Client: The target is enamine deaminase RidA, with this sequence: MKILQPPDWAPPRGYANGMMTEMQAGSRLLFVSGQIGWNSQCEFETDDFGLQVAQALRNVVAVLAAGEARPEHIARMTWYVKDKAEYVGAYGAIGEHYRAIIGRHFPAMTAVEVADLVEPRAKVEIEVTAVVPPPR

The starting nanobody, numbered sequentially along its chain, is: QVQLQESGGGLVQPGGSLRLSCAASGFPVSKALMSWVRQAPGEGREWVSSILPDGGDIYYADSVKGRFTIARDNVKNTLYLLMDSLKSDDTAVYYCARYNLGDWDGDDSWGQGTQVTVSS

Here is the predicted structure of the unmutated complex.
């Protein structure tokens, strides 16, 4: 994948301004539904925002693996957060979890505060689009 | 190169006030997400307040809203926490933290902390 950065623009902050990949014959496009911070049994183990982010990211990785994809195939992430103050307050923990679970891959990203999430205990929801190139 | 030094902690009675300072060097406080984080004995770190770069929004934990005020002085390159109506639950070591908004793969910076003790 190629990072898209206008040459005179300030460096991005933990994301890319754009991400491009060539769609070759045999390329696979994966859509990961919004993942919330619950376990594989759809049970919340915590109300901590940072720990819910970690679980949501692990759920994203698990869904990618079911499609034979890895975190480096992520082209875009969208974060829906219920409380922007909790997101800002957990920024350090989020960075640590992100590096541990996704690694040093910073795709095109959006993070927005929403009025509510459908699941009452959810504090964050993460939606992903990934592209896997054909085997070499 | 990045350095953060907290000061202004001390012993105070419940209902009292303190002003914490965090002198920063190696970067402009106006260009960073600056935070106060506290840690009580035997507990994990608890986020207290943040101020976003370039005159951005200010955020407080629910436990301190209406009692604490975060501010920064870009000329002195210093972050402040004005603490009013202090309670025994506010007893902790208070840390100043810088988060690198431009790069999650960069290291965050913390100071050594300053002790606040609210005696009851």
């Amino acid at each position: 994948m190629k990072i898209l950065q206008p040459p005179d623009w300030a460096p991005p902050r933990g994301y890319a301004n754009g991400m491009m990949t060539e769609m070759q014959a045999g390329s696979r496009l994966l859509f990961v539904s919004g993942q919330i911070g619950w376990n594989s049994q759809c049970e919340f183990e915590t109300d901590d925002f940072g720990l819910q982010v970690a679980q949501a990211l692990r759920n994203v990785v698990a869904v990618l693996a079911a499609g034979e994809a890895r975190p480096e195939h992520i082209a875009r992430m969208t974060w829906y957060v219920k409380d922007k103050a909790e997101y800002v307050g957990a920024y350090g923990a989020i960075g640590e979890h992100y590096r541990a679970i996704i690694g040093r891959h910073f795709p095109a990203m959006t993070a927005v505060e929403v009025a509510d999430l459908v699941e009452p205990r959810a504090k964050v929801e993460i939606e992903v689009t990934a592209v896997v190139p054909p085997p070499r | 190169q990045v350095q953060l030094q907290e000061s202004g902690g001390g012993l105070v009675q419940p209902g009292g006030s303190l002003r914490l300072s965090c002198a920063a060097s190696g970067f402009p406080v106006s260009k960073a997400l600056m935070s106060w984080v506290r840690q009580a004995p035997g507990e994990g770190r608890e986020w207290v307040s943040s101020i976003l770069p370039d005159g951005g929004d200010i955020y407080y934990a629910d436990s301190v809203k209406g009692r604490f005020t975060i501010a920064r002085d870009n000329v002195k390159n210093t972050l402040y926490l004005l603490m009013d109506s202090l309670k025994s639950d506010d007893t902790a070591v208070y840390y100043c933290a810088r988060y690198n908004l431009g790069d999650w793969d960069g290291d965050d910076s913390w100071g050594q902390g300053t002790q606040v003790t609210v005696s009851s």

Consultant: All structures and binding changes here come from a computational model that assesses predicted interfaces, not from measurement.

Client: What does the binder replacement Tyr99Leu, in CDR3, do?

Consultant: It is computed to be strongly unfavorable. Tyr99 rests against Tyr91 and Gly92 on a target helix, and with leucine the model finds no reliable binding arrangement. A branched side chain may be a poor substitute for a flat ring there.

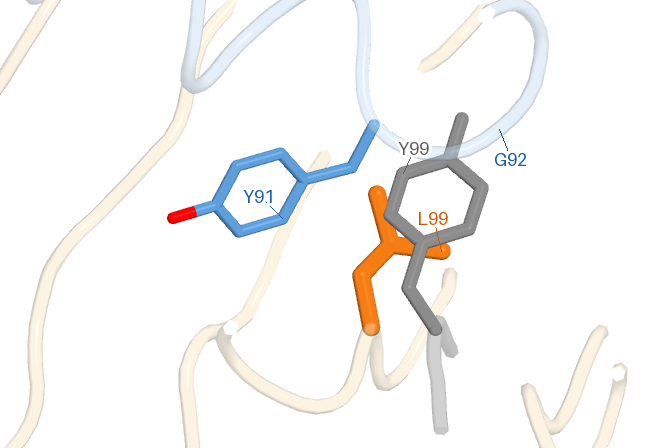
Tyr99Leu is shown with the old side chain in gray, the new one in orange, and target Tyr91 and Gly92 in blue. Here and below, any dashes link polar atoms that lie close in one sampled model; the discussion ignores those that don't recur across predictions.

Client: And Tyr99Thr at the same position?

Consultant: This too is computed to be highly unfavorable. Again no dependable complex emerges. Neither a hydrophobic nor a small polar residue stands in for tyrosine, which suggests that this helix surface needs a broad ring. The starting design remains the running best.

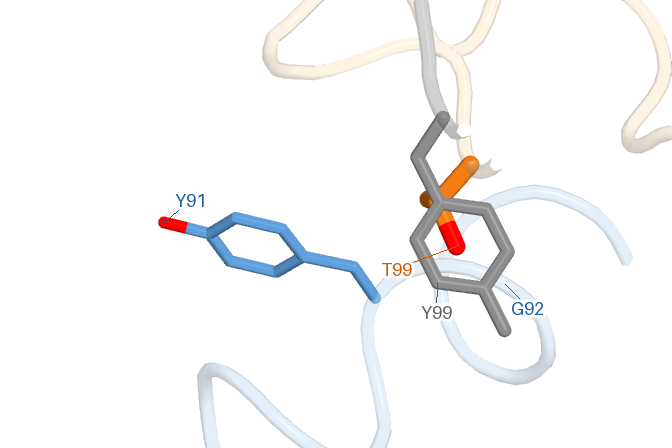
Tyr99Thr is shown beside target Tyr91 and Gly92.

Client: How does Asp103Ser, further along CDR3, fare?

Consultant: It is computed to be favorable and becomes the running best. Aspartate only grazes target Arg13 and Gly14. Serine hydrogen-bonds to the Arg13 backbone, lies against Gly14, and bonds through its own backbone to target Tyr91.

The surroundings shift as well. Binder Leu33 and Trp104 pick up target Val88 and Tyr87 respectively, and the binder's Asn100 backbone bonds to Tyr91. In exchange, binder Gly102 loses its backbone bond to Gly14, and binder Asp105 its salt bridge and packing with target Arg104. A small, neutral residue probably lets the loop settle closer.

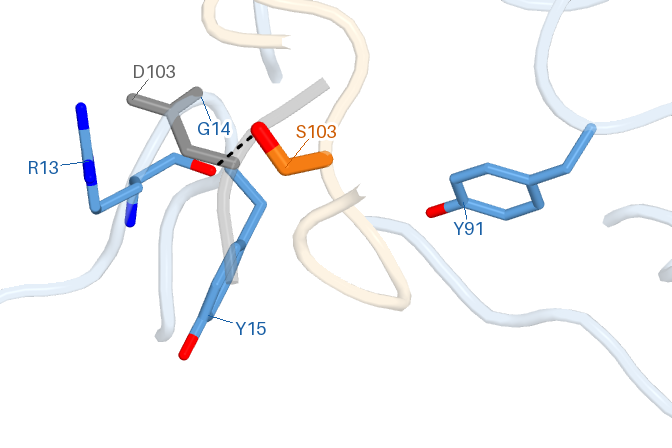
Asp103Ser is shown with target Arg13, Gly14, Tyr15 and Tyr91, the old binder overlaid on the new pose.

Client: What about adding Phe27Asn in CDR1, Tyr59Phe in CDR2 and Asp105Ser in CDR3?

Consultant: Together they are computed to be favorable, and all three join the running best. Asn27 brushes target Arg13, where phenylalanine has no lasting contact. Phe59 covers target Lys84, Ala85 and Val88 as tyrosine does, and Ser105 keeps the backbone bond to target Arg104 and the contact with target Phe106. Binder Leu52 loses its packing against Val88. These small differences don't explain the gain, and no single replacement can take the credit.

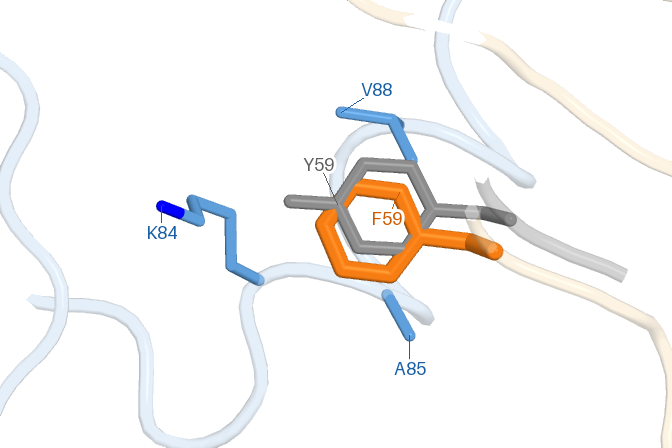
Tyr59Phe is shown with target Lys84, Ala85 and Val88.

Client: What happens with Ser103Tyr on that design?

Consultant: The change is computed to be unfavorable, so serine stays. Tyrosine keeps the contact with target Gly14 and the backbone bond to Tyr91, and also reaches target Arg13 and Phe106. However, binder Trp104 loses target Tyr87. The added bulk may disturb how its neighbor sits.

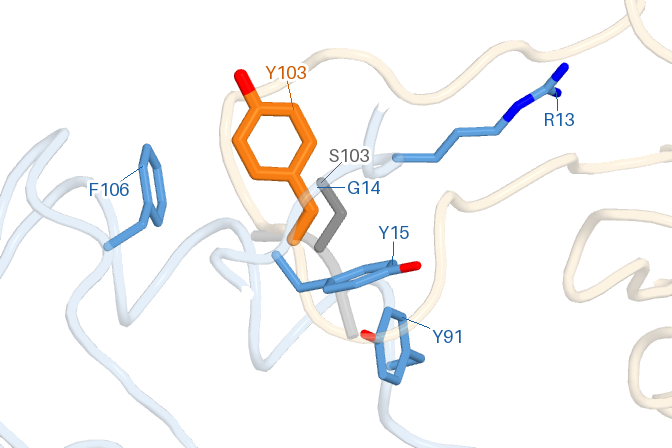
Ser103Tyr is shown among target Arg13, Gly14, Tyr15, Tyr91 and Phe106.

Client: And that neighbor, with Trp104Pro?

Consultant: Proline is computed to be very unfavorable. Tryptophan lies against a largely hydrophobic patch of target Tyr87, Tyr91, Ile94, Gly95, Tyr98, Phe106 and Met109, with a backbone bond to target Arg99. Proline touches the target's Trp79, Tyr87, Tyr91 and Ile94, and its backbone bonds to Gly95 instead.

The loop gains contacts with target Arg13, Gly14 and Tyr15, but binder Leu101 leaves Tyr91 and binder Ser105 loses its bond to Arg104. Proline likely both underfills the patch and reshapes the loop.

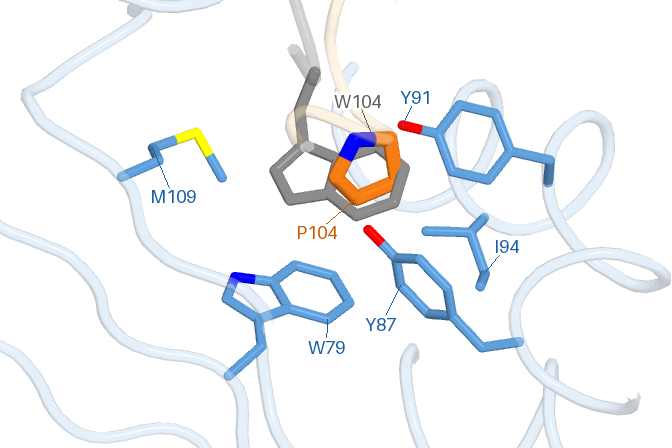
Trp104Pro is shown with target Trp79, Tyr87, Tyr91, Ile94 and Met109, the old binder overlaid on the new pose.

Client: What does Leu52Gln do in CDR2?

Consultant: It is computed to be unfavorable. Leucine just reaches target Val88, and glutamine makes similarly faint contact with Val88 and Lys84. Elsewhere, binder Trp104 loses target Phe106. A nonpolar neighbor may suit the valine better, though such light contacts leave the cause uncertain.

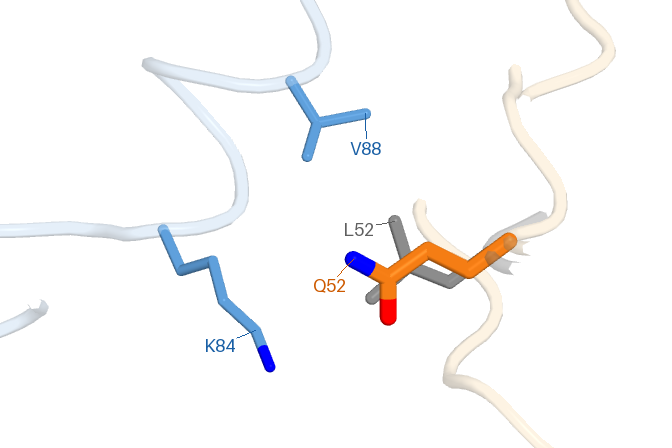
Leu52Gln is shown near target Lys84 and Val88.

Client: How about reversing a charge in CDR1, with Lys31Glu?

Consultant: That is computed to be about neutral, and the running best keeps lysine. Lys31 skims target Arg13, while glutamate holds no consistent contact. Opposite charges could attract, but no salt bridge appears.

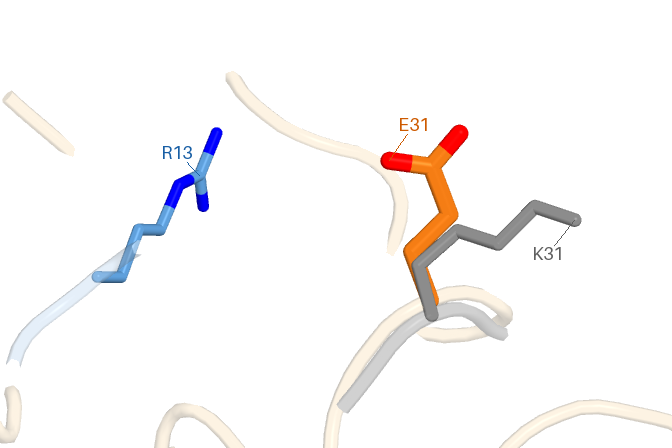
Lys31Glu is shown with target Arg13.

Client: What comes of Ser50Tyr in CDR2?

Consultant: This design is computed to be sharply unfavorable. Serine sits at the edge of contact with target Val88, and with tyrosine the binder cannot be placed with confidence. There is probably too little room for a ring.

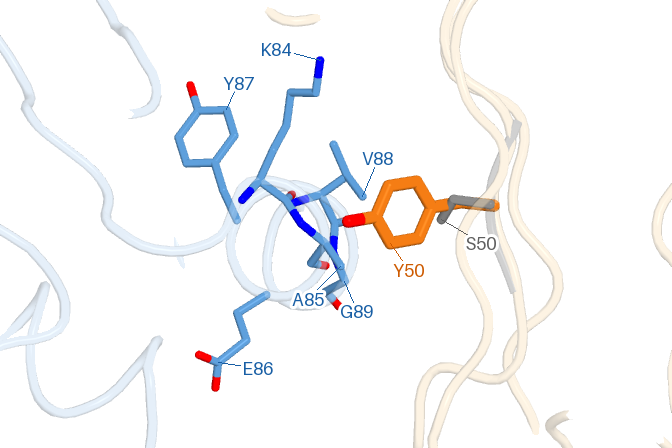
Ser50Tyr is overlaid on the earlier design's pose, beside target Lys84 through Gly89.

Client: And Asn27Val in CDR1?

Consultant: Binding is computed to be essentially unchanged, so asparagine stays. Its glancing contact with target Arg13 disappears with valine, which suggests that the contact contributes little.

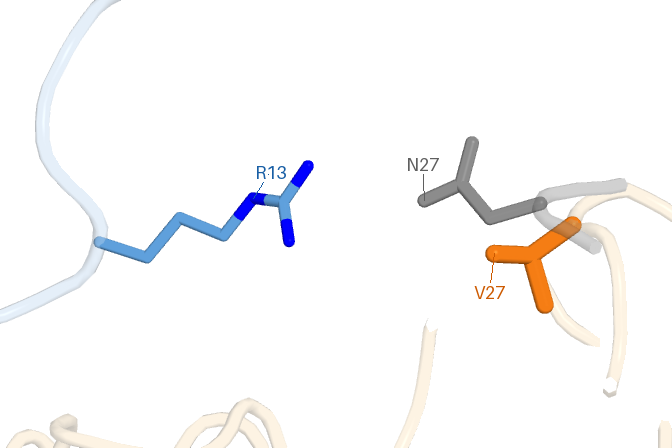
Asn27Val is shown with target Arg13.

Client: What if Asp57Glu and Phe59Trp in CDR2 come together with Trp104Leu in CDR3?

Consultant: The combination is computed to be strongly unfavorable. It alters the salt bridge from Asp57 to target Lys84, the ring covering target Lys84, Ala85 and Val88, and the residue on the hydrophobic patch. No trustworthy complex is predicted, and the loss cannot be assigned to any one replacement.

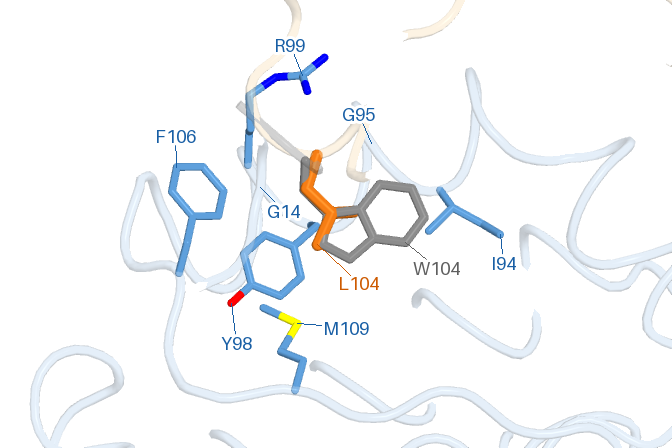
Trp104Leu is shown with target Gly14, Ile94, Gly95, Tyr98, Arg99, Phe106 and Met109.

Client: How does a design with Asn27Phe, Phe59Tyr and the CDR3 replacement Asn100Ile compare?

Consultant: Against the running best, it is computed to be unfavorable. The first two restore starting residues: Phe27 gives up the faint contact with target Arg13, and Tyr59 covers the same helix residues as phenylalanine. Ile100 presses against Arg13, whereas asparagine lightly meets both Arg13 and target Tyr91. Binder Arg98 is no longer near the like-charged Arg13, but binder Trp104 loses target Phe106. The effects of the three cannot be separated.

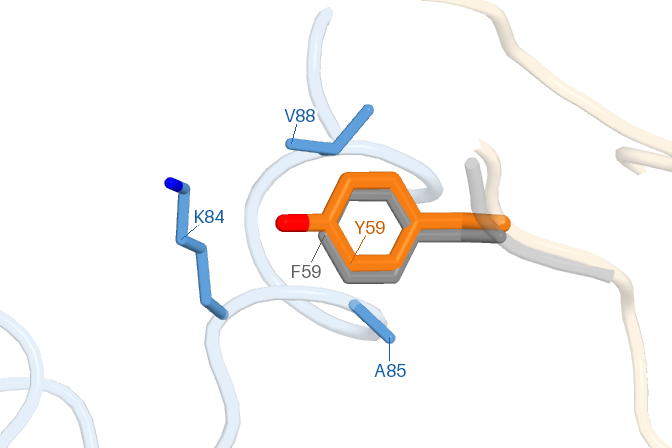
Phe59Tyr is shown with target Lys84, Ala85 and Val88.

Client: What about Leu101Asp in CDR3?

Consultant: Aspartate there is computed to be unfavorable. Leucine leans on target Tyr91, while aspartate only grazes target Arg13 and Gly14. Binder Ser103 loses its backbone bond to Tyr91 and binder Trp104 loses target Met109, although binder Arg98 again parts from Arg13. Nonpolar contact with Tyr91 seems to help hold the loop in place.

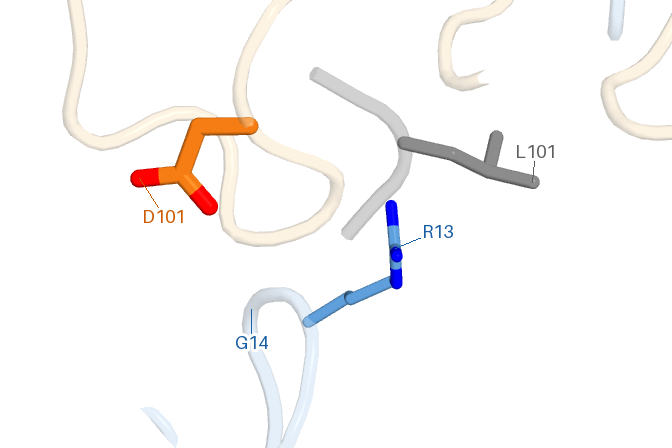
Leu101Asp is shown with target Arg13 and Gly14, the old binder overlaid on the new pose.

Client: What does Trp104Phe do?

Consultant: It is computed to be favorable and is carried into the running best. Phenylalanine retains target Tyr91, Ile94, Gly95, Tyr98 and Met109, along with the backbone bond to Arg99. It trades target Tyr87 and Phe106 for Trp79, on a strand. The smaller aromatic ring may fit the patch more comfortably while still covering it.

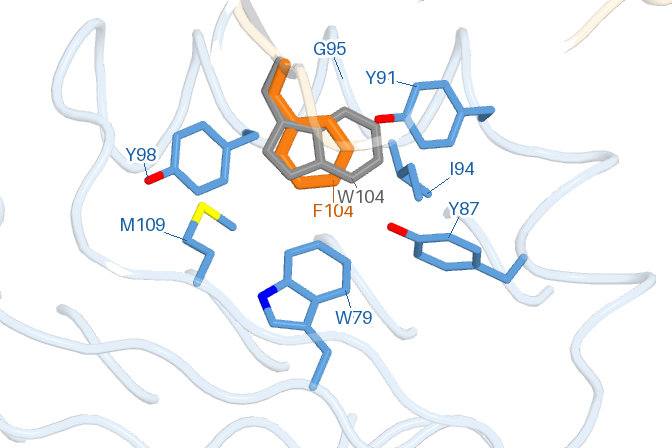
Trp104Phe is shown among target Trp79, Tyr87, Tyr91, Ile94, Gly95, Tyr98 and Met109.

Client: And Ser50Trp in CDR2, with Asn100Asp and Gly106Tyr in CDR3?

Consultant: This set is computed to be highly unfavorable, with no convincing placement of the binder. In the running best, binder Ser50 and Gly106 lie just within reach of target Val88 and Arg99 respectively, while Asn100 contacts target Arg13 and bonds through its backbone to Tyr91. Crowding at position 50 would agree with Ser50Tyr, but any of the three could contribute.

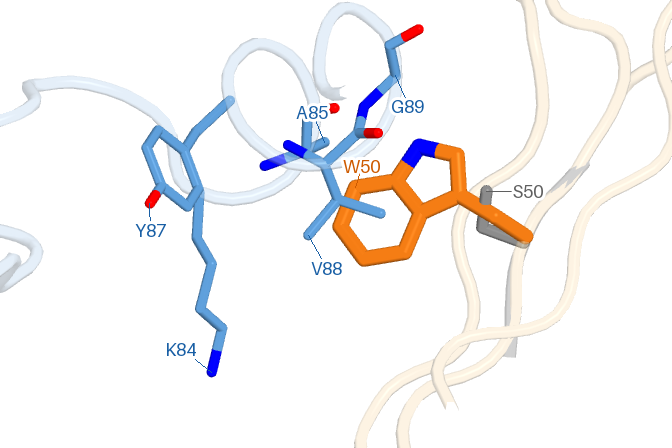
Ser50Trp is overlaid on the earlier design's pose, beside target Lys84, Ala85, Tyr87, Val88 and Gly89.

Client: How does Ser105Gly fare in CDR3?

Consultant: Removing that side chain is computed to be unfavorable. The backbone bond to target Arg104 survives, but the contact with target Phe106 goes, and binder Ser103 loses a hydrogen bond to the target's Gly14 backbone. Glycine may also leave the loop too flexible.

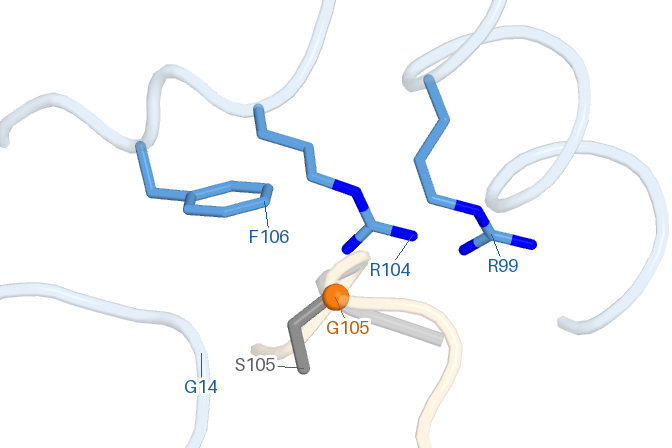
Ser105Gly is shown with target Gly14, Arg99, Arg104 and Phe106.

Client: What happens with Phe104Val?

Consultant: Valine is computed to be very unfavorable. It touches target Trp79, Tyr98, Phe106 and Met109, but loses Tyr91, Ile94, Gly95 and the backbone bond to Arg99. As with proline, binder Leu101 leaves Tyr91 and binder Ser105 loses its bond to target Arg104. Hydrophobicity alone appears insufficient without the reach of an aromatic ring.

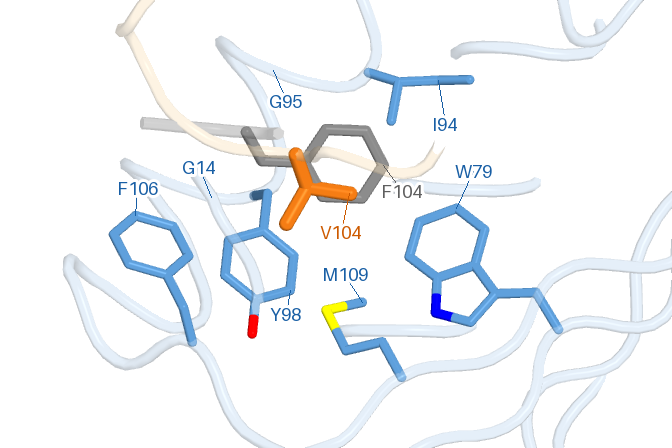
Phe104Val is shown with target Gly14, Trp79, Ile94, Gly95, Tyr98, Phe106 and Met109.

Client: And Ser105Trp?

Consultant: It is computed to be unfavorable, so serine stays. Tryptophan makes the same backbone bond to target Arg104 and also contacts target Phe106. Its bulk brings no new partner, and the contacts don't account for the decline.

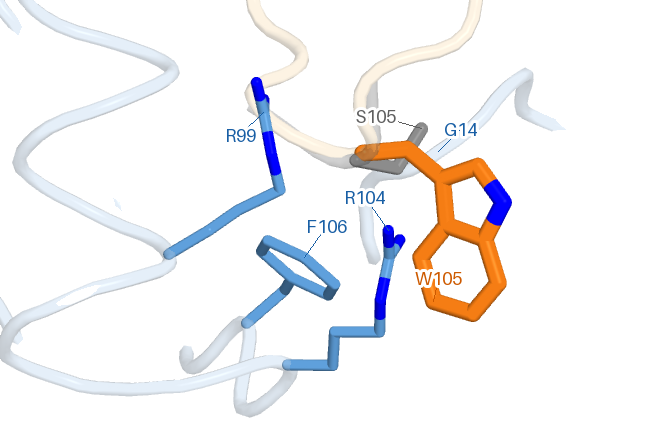
Ser105Trp is shown with target Gly14, Arg99, Arg104 and Phe106.

Client: Which design comes out best overall?

Consultant: The one carrying Phe27Asn, Tyr59Phe, Asp103Ser, Trp104Phe and Asp105Ser. Its binding is computed to be far more favorable than the starting design's, and its interface is predicted with confidence. Its sequence is: QVQLQESGGGLVQPGGSLRLSCAASGNPVSKALMSWVRQAPGEGREWVSSILPDGGDIFYADSVKGRFTIARDNVKNTLYLLMDSLKSDDTAVYYCARYNLGSFSGDDSWGQGTQVTVSS

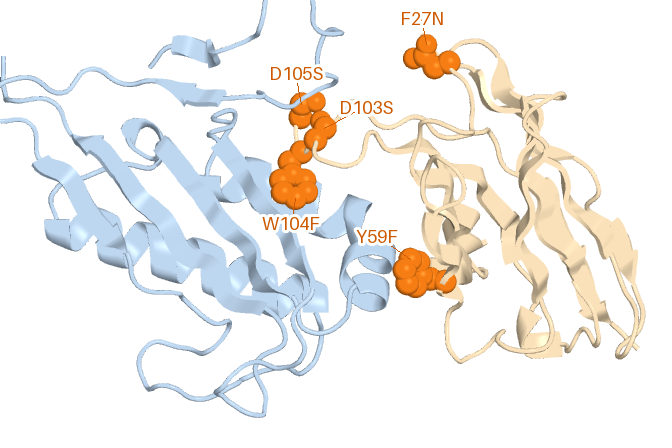
The whole final complex is shown with the target in pale blue, the binder in pale orange, and the side chains that differ from the start as orange spheres.

Client: So what does this target want from a binder?

Consultant: The predictions favor an interface carried by CDR3. Binder position 104 wants an aromatic ring, phenylalanine ahead of tryptophan, against target Trp79, Tyr91, Ile94, Gly95, Tyr98 and Met109. Target Tyr91 is a second focus, met by the binder's aromatic Tyr99, nonpolar Leu101 and backbone hydrogen bonds. Small, neutral serine is preferred to aspartate or tyrosine at binder position 103, and to glycine or tryptophan at 105.

Outside that loop, the favored binder pairs Asp57 with target Lys84 and lays Leu33, Trp47 and Phe59 along the helical surface around target Val88, though none of these is tested alone. Leucine is preferred to glutamine at binder position 52, while 27 and 31 tolerate the single replacements tried.

The predictions argue against a bulky ring at binder position 50, leucine or threonine at 99, an acidic residue at 101 or 103, and proline or valine at 104.